User: How can a nanobody grip a helical surface where small hydrophobic patches lie between charged side chains? The target is R-phycoerythrin subunit beta (cpeB) from Prochlorococcus marinus subsp. pastoris.

Target: MTVSKSNQILSNDRDLENISNKNIEDIKEFINTANSRLDAIDSITNNSHAIAADAVTAMICENQDSVNTKISLDTTNKMSVCLRDGEIILRIVSYLLISDDESVLSKNCLKDLKNTYLALGVPLKNAIRVFELMRDATISDLKSTVNSMKGEKEFLSDLISNTEFQFERIINLLR

Starting nanobody: QLQLVESGGGLVQPGGSLRLSCEASGFTFSSHTMGWYRQAPGKQRELVAFISTGGSTNYADSVKGRFTISRDNAKNTVYLQMNSLRPEDTAIYYCATYTWEGYTLFDYWGKGTPVTVSS

In silico complex, binder last:
Amino acid sequence: MTVSKSNQILSNDRDLENISNKNIEDIKEFINTANSRLDAIDSITNNSHAIAADAVTAMICENQDSVNTKISLDTTNKMSVCLRDGEIILRIVSYLLISDDESVLSKNCLKDLKNTYLALGVPLKNAIRVFELMRDATISDLKSTVNSMKGEKEFLSDLISNTEFQFERIINLLR
Amino acid sequence: QLQLVESGGGLVQPGGSLRLSCEASGFTFSSHTMGWYRQAPGKQRELVAFISTGGSTNYADSVKGRFTISRDNAKNTVYLQMNSLRPEDTAIYYCATYTWEGYTLFDYWGKGTPVTVSS
Repeated sequence: MTVSKSNQILSNDRDLENISNKNIEDIKEFINTANSRLDAIDSITNNSHAIAADAVTAMICENQDSVNTKISLDTTNKMSVCLRDGEIILRIVSYLLISDDESVLSKNCLKDLKNTYLALGVPLKNAIRVFELMRDATISDLKSTVNSMKGEKEFLSDLISNTEFQFERIINLLR
Repeated sequence: QLQLVESGGGLVQPGGSLRLSCEASGFTFSSHTMGWYRQAPGKQRELVAFISTGGSTNYADSVKGRFTISRDNAKNTVYLQMNSLRPEDTAIYYCATYTWEGYTLFDYWGKGTPVTVSS
């Protein structure tokens, strides 16, 4: 799946309209904060396979028979679809966190997700659970990345809230 | 290359406590769900607990309220705090994780650490 991206997000820089010595220092701090926010979001993309793969693993473990711990090939084949889609979804979430261009959700790649999973025999409740686990792992990745940074970290709360919002919209496609 | 090394097992009286540790290497620990399993003599291996990268935990019914799984990503270590131990907790305890290679899921296991609960 390929989605279009807006060029307005590439820098995430703000227009610089006022110049004084104090305004220059405020602008420098704002740019440093914006770069830190972009670095945190970039971590989601860089870790997308690991996040999606582990979310599928965690869902499988949640549904594991406590006595018979073998995981069937049928289960892994069906849920591997969620791994592939999860990587795509994480790139879409990263795009939404940068651009807030909601049109990517209504176009092409996600609108038929529910019917695709039904046709492939992927249980919808398991797919929803994978995406919930992905949301939680994404938030953990953001916290870890931002907590390792120096400087202002005020953006983390808004970034978490936006991440939760975007995942809820995607999960609703399966409900 | 992927290695899981358990420690902390031993002999303990009923009602006692033990803390198991599992040091991991050869993979990005912070991006993997980690689990504890156990196998008593003559029985099938069973799940004890797991902890996801997002911090979600799950426990077998037989250990809920007595055992606590935790992780320290800075030390690449997962822990199992076992309280109020009973003779039926006697088993070899294994640390495990899963890795996807393409679309195939592989499991990896430590050598195990024995725990004996007897009076």

Reply: It has to cover the patches while leaving each charge a partner or access to water. Every structure and outcome here is a computed prediction, not a measurement. Numbering runs sequentially along each chain, and each variant is compared with the parent sequence, the best design so far.

User: What does H32Y/Y98H do?

Reply: Predicted binding is much weaker. In CDR3, Y98 lies against target T57, C61 and I71 and hydrogen-bonds to Q64, whereas the smaller histidine meets only V67. That loss is a plausible cause, although position 32 in CDR1 also gives up a faint contact with target D54.

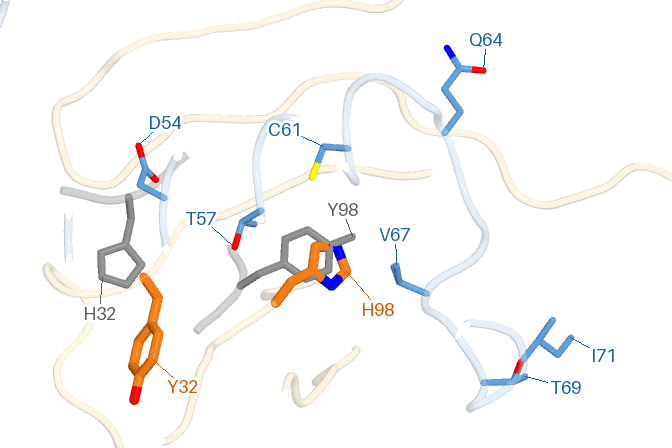
Y98H and H32Y near target D54, T57, C61 and Q64, with old side chains gray, new ones orange and target residues blue. These views use one predicted model apiece and draw its polar contacts as dashes; some don't hold up in repeat predictions, and the text doesn't count them.

User: And H32Y/T33A?

Reply: It is strongly disfavored by the calculation. T33 in CDR1 hydrogen-bonds to target D54 through both backbone and side chain, and alanine lacks the hydroxyl. The variant cannot be placed reliably, so its contacts are unknown.

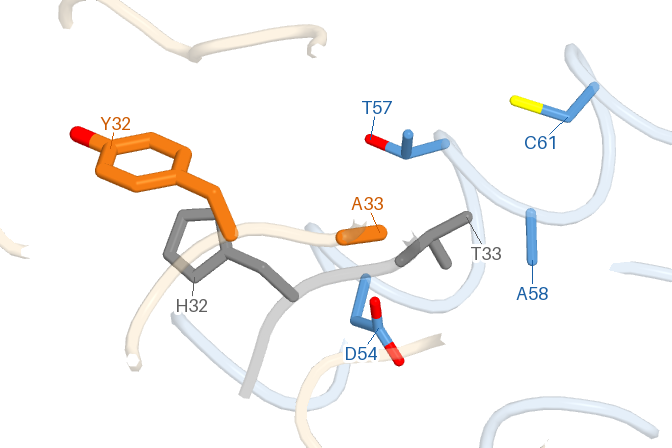
T33A and H32Y beside target D54, T57, A58 and C61.

User: What about S52V/T97A?

Reply: Predicted affinity is higher, and this becomes the parent sequence. In CDR2, serine only grazes target A58, while valine rests against D54. That aspartate trades its bonds to binder T33 for one to the backbone of binder G54. Position 97 in CDR3 makes no lasting contact either way, so any contribution is presumably indirect.

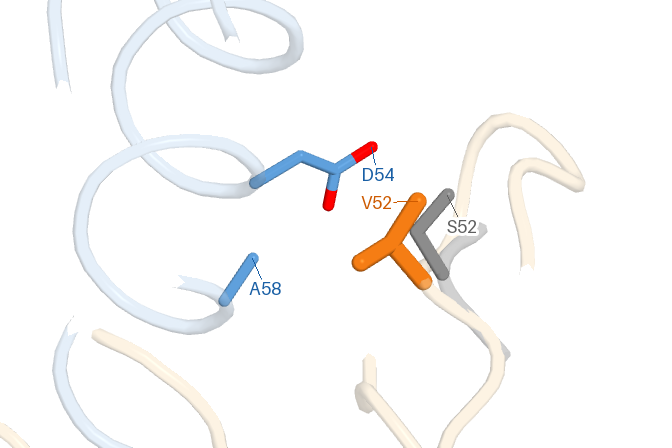
S52V near target D54 and A58, with the old binder laid onto the new pose.

User: How does H32Y/V52T/A97T fare?

Reply: The modelled interface deteriorates sharply. T52 merely brushes target D54 and A58, and binder G54 and N58 lose their hydrogen bonds to target D54 and E62. Positions 32 and 97 stay off the target, but may share the blame.

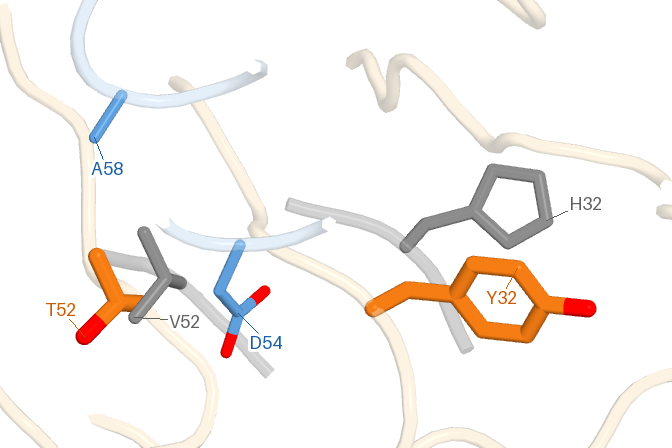
V52T and H32Y beside target D54 and A58.

User: And just H32Y/A97T?

Reply: Predicted binding is again much weaker, even with V52 kept. Y32 skims target D54, which bonds to binder T33 instead of G54. T97 does not engage the target, so perhaps its branched side chain alters how the loops sit.

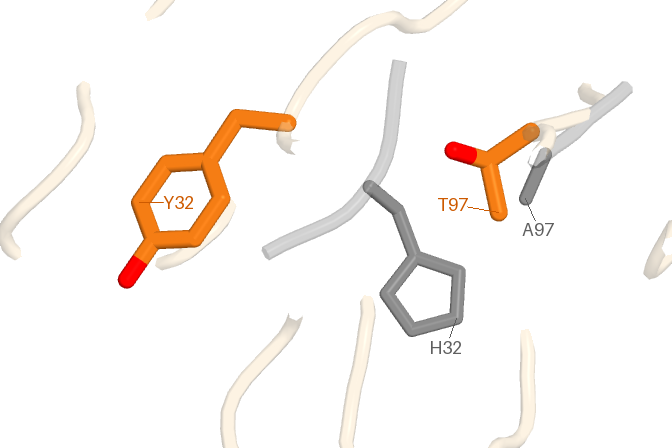
H32Y and A97T, with no target residue close enough to draw.

User: What comes of V52Q/W100L/L105F?

Reply: It is predicted to be neutral, so the parent sequence stays. In CDR3, leucine keeps target V56 but loses tryptophan's packing against A53, T76, S80 and L83, while F105 holds target I60 and releases I71. The binder shifts, and Q52 hydrogen-bonds to target D54 and the L133 backbone, which may compensate.

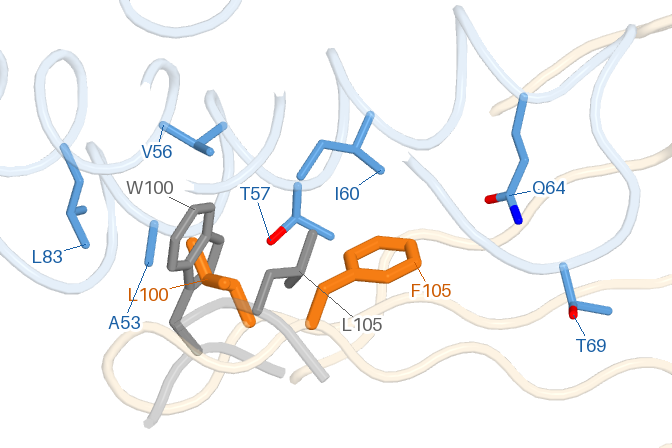
W100L and L105F among target A53, V56, T57, I60 and L83.

User: What happens with H32Y/V52I/A97T?

Reply: Predicted affinity is slightly lower. Position 52 moves its packing from target D54 to A58, which binder F50 releases. Only isoleucine separates this variant from H32Y/A97T, so its extra hydrophobic bulk seems to offset much of the penalty.

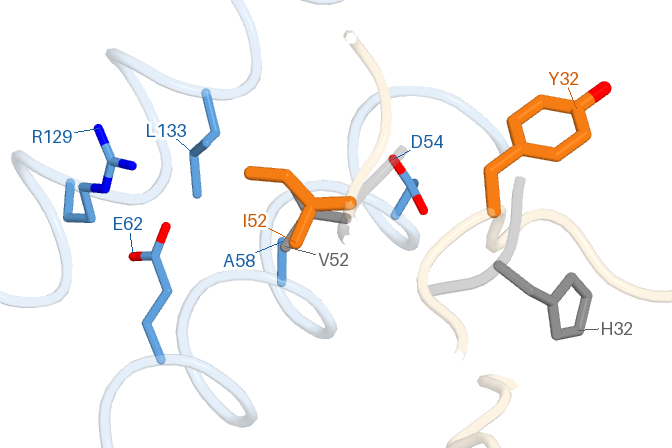
V52I and H32Y near target D54, A58 and L133, with the old binder laid onto the new pose.

User: And H32Y/V52S?

Reply: It is mildly disfavored by the calculation. Serine lies against target D54 as valine does, and binder W100 adds target M79, so the contacts leave the dip unexplained. This variant keeps A97 and suffers far less than H32Y/A97T, suggesting that the alanine matters.

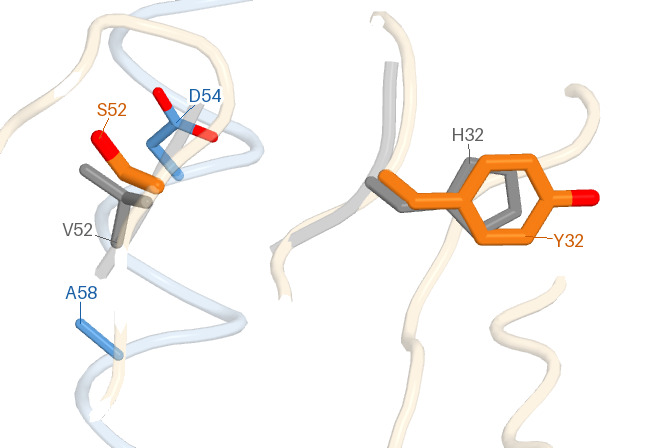
V52S and H32Y beside target D54 and A58.

User: What does F27S/H32Y/G35A/D107E/Y108H do?

Reply: The modelled interface improves, and all five changes enter the parent sequence. In CDR3, D107 forms a salt bridge and a backbone hydrogen bond with target K70. The longer glutamate instead lies along K70 and I71 and bonds to the I71 backbone. Its reach may help, but the other four changes, though off the target, cannot be ruled out.

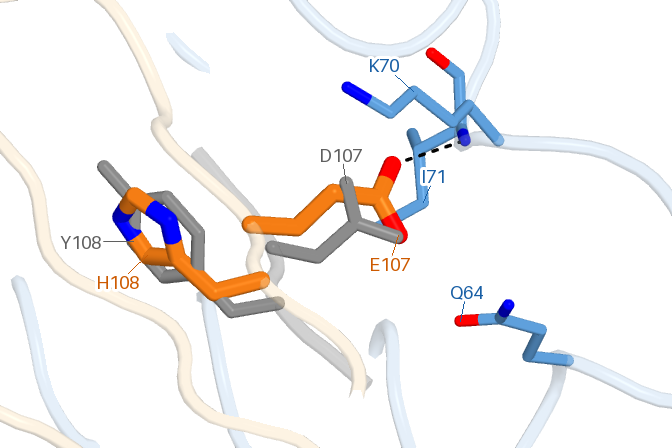
D107E and Y108H near target Q64, K70 and I71.

User: How about Y32H/S56L?

Reply: Predicted binding is essentially unchanged. Leucine in CDR2 reaches target D136 and A137, where serine has no partner, while binder F50 loses target E62. Neither residue at position 32 holds the target, and the result suggests that tyrosine there is not much of a liability.

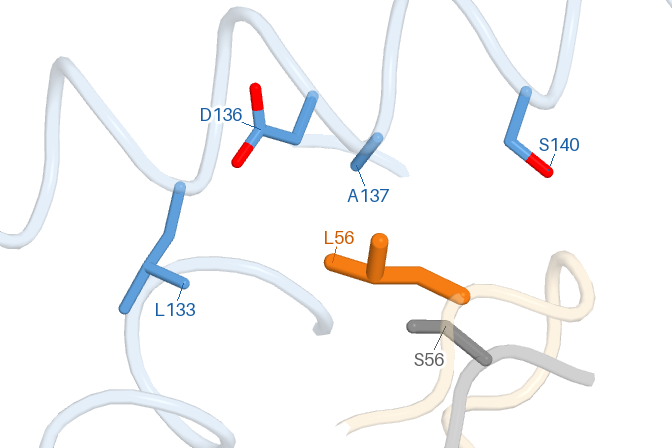
S56L beside target L133, D136, A137 and S140.

User: And V52T/S56H?

Reply: This pair is predicted to be neutral too. Threonine, shaped like valine, keeps the packing against target D54, and H56 meets target A137. Threonine is tolerated here, so it is unlikely to explain the earlier H32Y/V52T/A97T drop by itself.

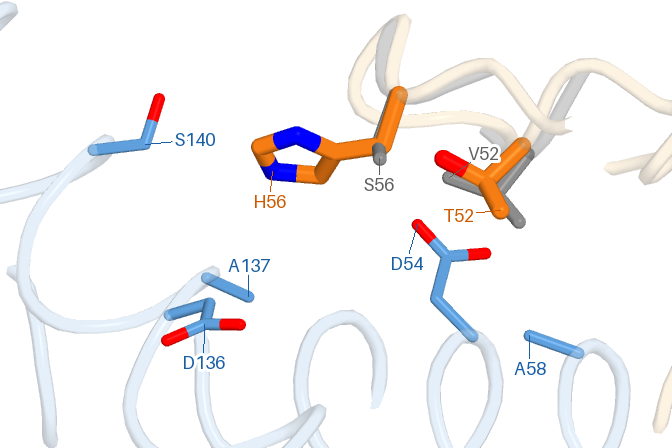
V52T and S56H near target D54, A58, D136 and A137.

User: What is the effect of G54R/S56L/T104E?

Reply: Predicted affinity stays about level. In CDR2, arginine keeps glycine's backbone bond to target D54, adds packing against N47 and A50, and forms a salt bridge with D141. L56 again covers target D136 and A137, while position 104 in CDR3 remains unengaged. The added contacts bring no net gain, perhaps because stripping water from charged groups has a cost.

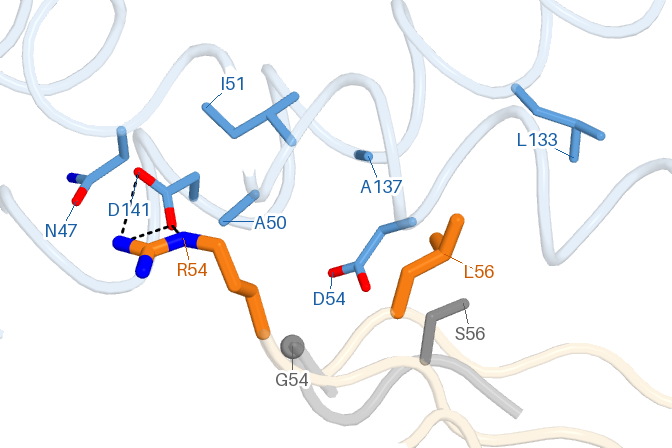
G54R and S56L among target N47, A50, D54, A137 and D141.

User: And G54R/E101K/T104E?

Reply: The calculation shows no clear preference, so the parent sequence stands. R54 again pairs with target D141, now also hydrogen-bonding to N47 and touching I51. Position 101 in CDR3 finds no partner with either charge, E104 only grazes target T76, and binder E107 loses its packing against target K70.

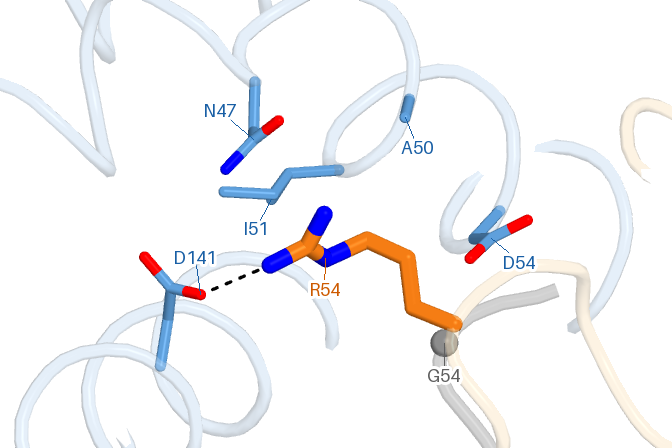
G54R beside target N47, A50, I51, D54 and D141.

User: What about F50W/G54R?

Reply: Predicted binding is slightly stronger, and both changes are kept. In CDR2, tryptophan retains phenylalanine's contacts with target A58, C61 and E62, extends to L133, and hydrogen-bonds to E62, which a phenyl ring cannot do. R54 bridges to target D141 again. Since the other G54R variants are neutral, tryptophan is the likelier contributor, though no variant isolates it.

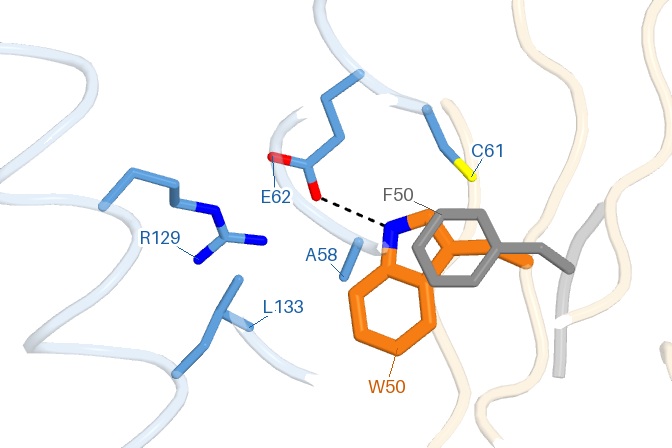
F50W among target A58, C61, E62, R129 and L133.

User: Which design is best overall?

Reply: That last variant, whose predicted binding is far stronger than the starting nanobody's. It carries F27S/H32Y/G35A/F50W/S52V/G54R/T97A/D107E/Y108H.

Final nanobody: QLQLVESGGGLVQPGGSLRLSCEASGSTFSSYTMAWYRQAPGKQRELVAWIVTRGSTNYADSVKGRFTISRDNAKNTVYLQMNSLRPEDTAIYYCAAYTWEGYTLFEHWGKGTPVTVSS

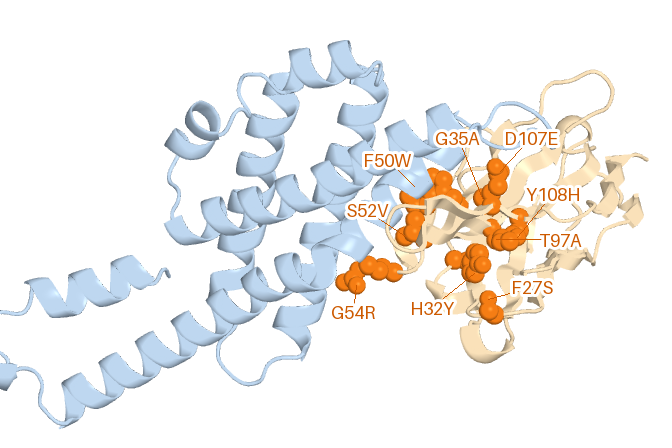
The whole final complex, with the target pale blue, the binder pale orange and side chains that differ from the start as orange spheres.

User: So what does this target want from a binder?

Reply: The predictions favor aromatic side chains laid across its helices: binder W50 on target A58, C61 and L133, binder Y98 on target T57 and C61, binder W100 on target A53, V56, M79 and L83, and binder Y103 on target L83, R84 and E87. Polar partners surround them. Binder T53 and the R54 backbone bond to target D54, binder W50 and N58 to target E62, and binder E107 to the target I71 backbone. Framework residues Y37, R45, L47 and W109 extend the grip along target C61 to V67.

They also favor a small alanine at binder position 97 and a compact valine at 52, where threonine can be tolerated. Y98H, T33A and A97T are best avoided, though each appears only alongside other changes. Extra contacts at binder positions 54 and 56 show no clear predicted benefit of their own.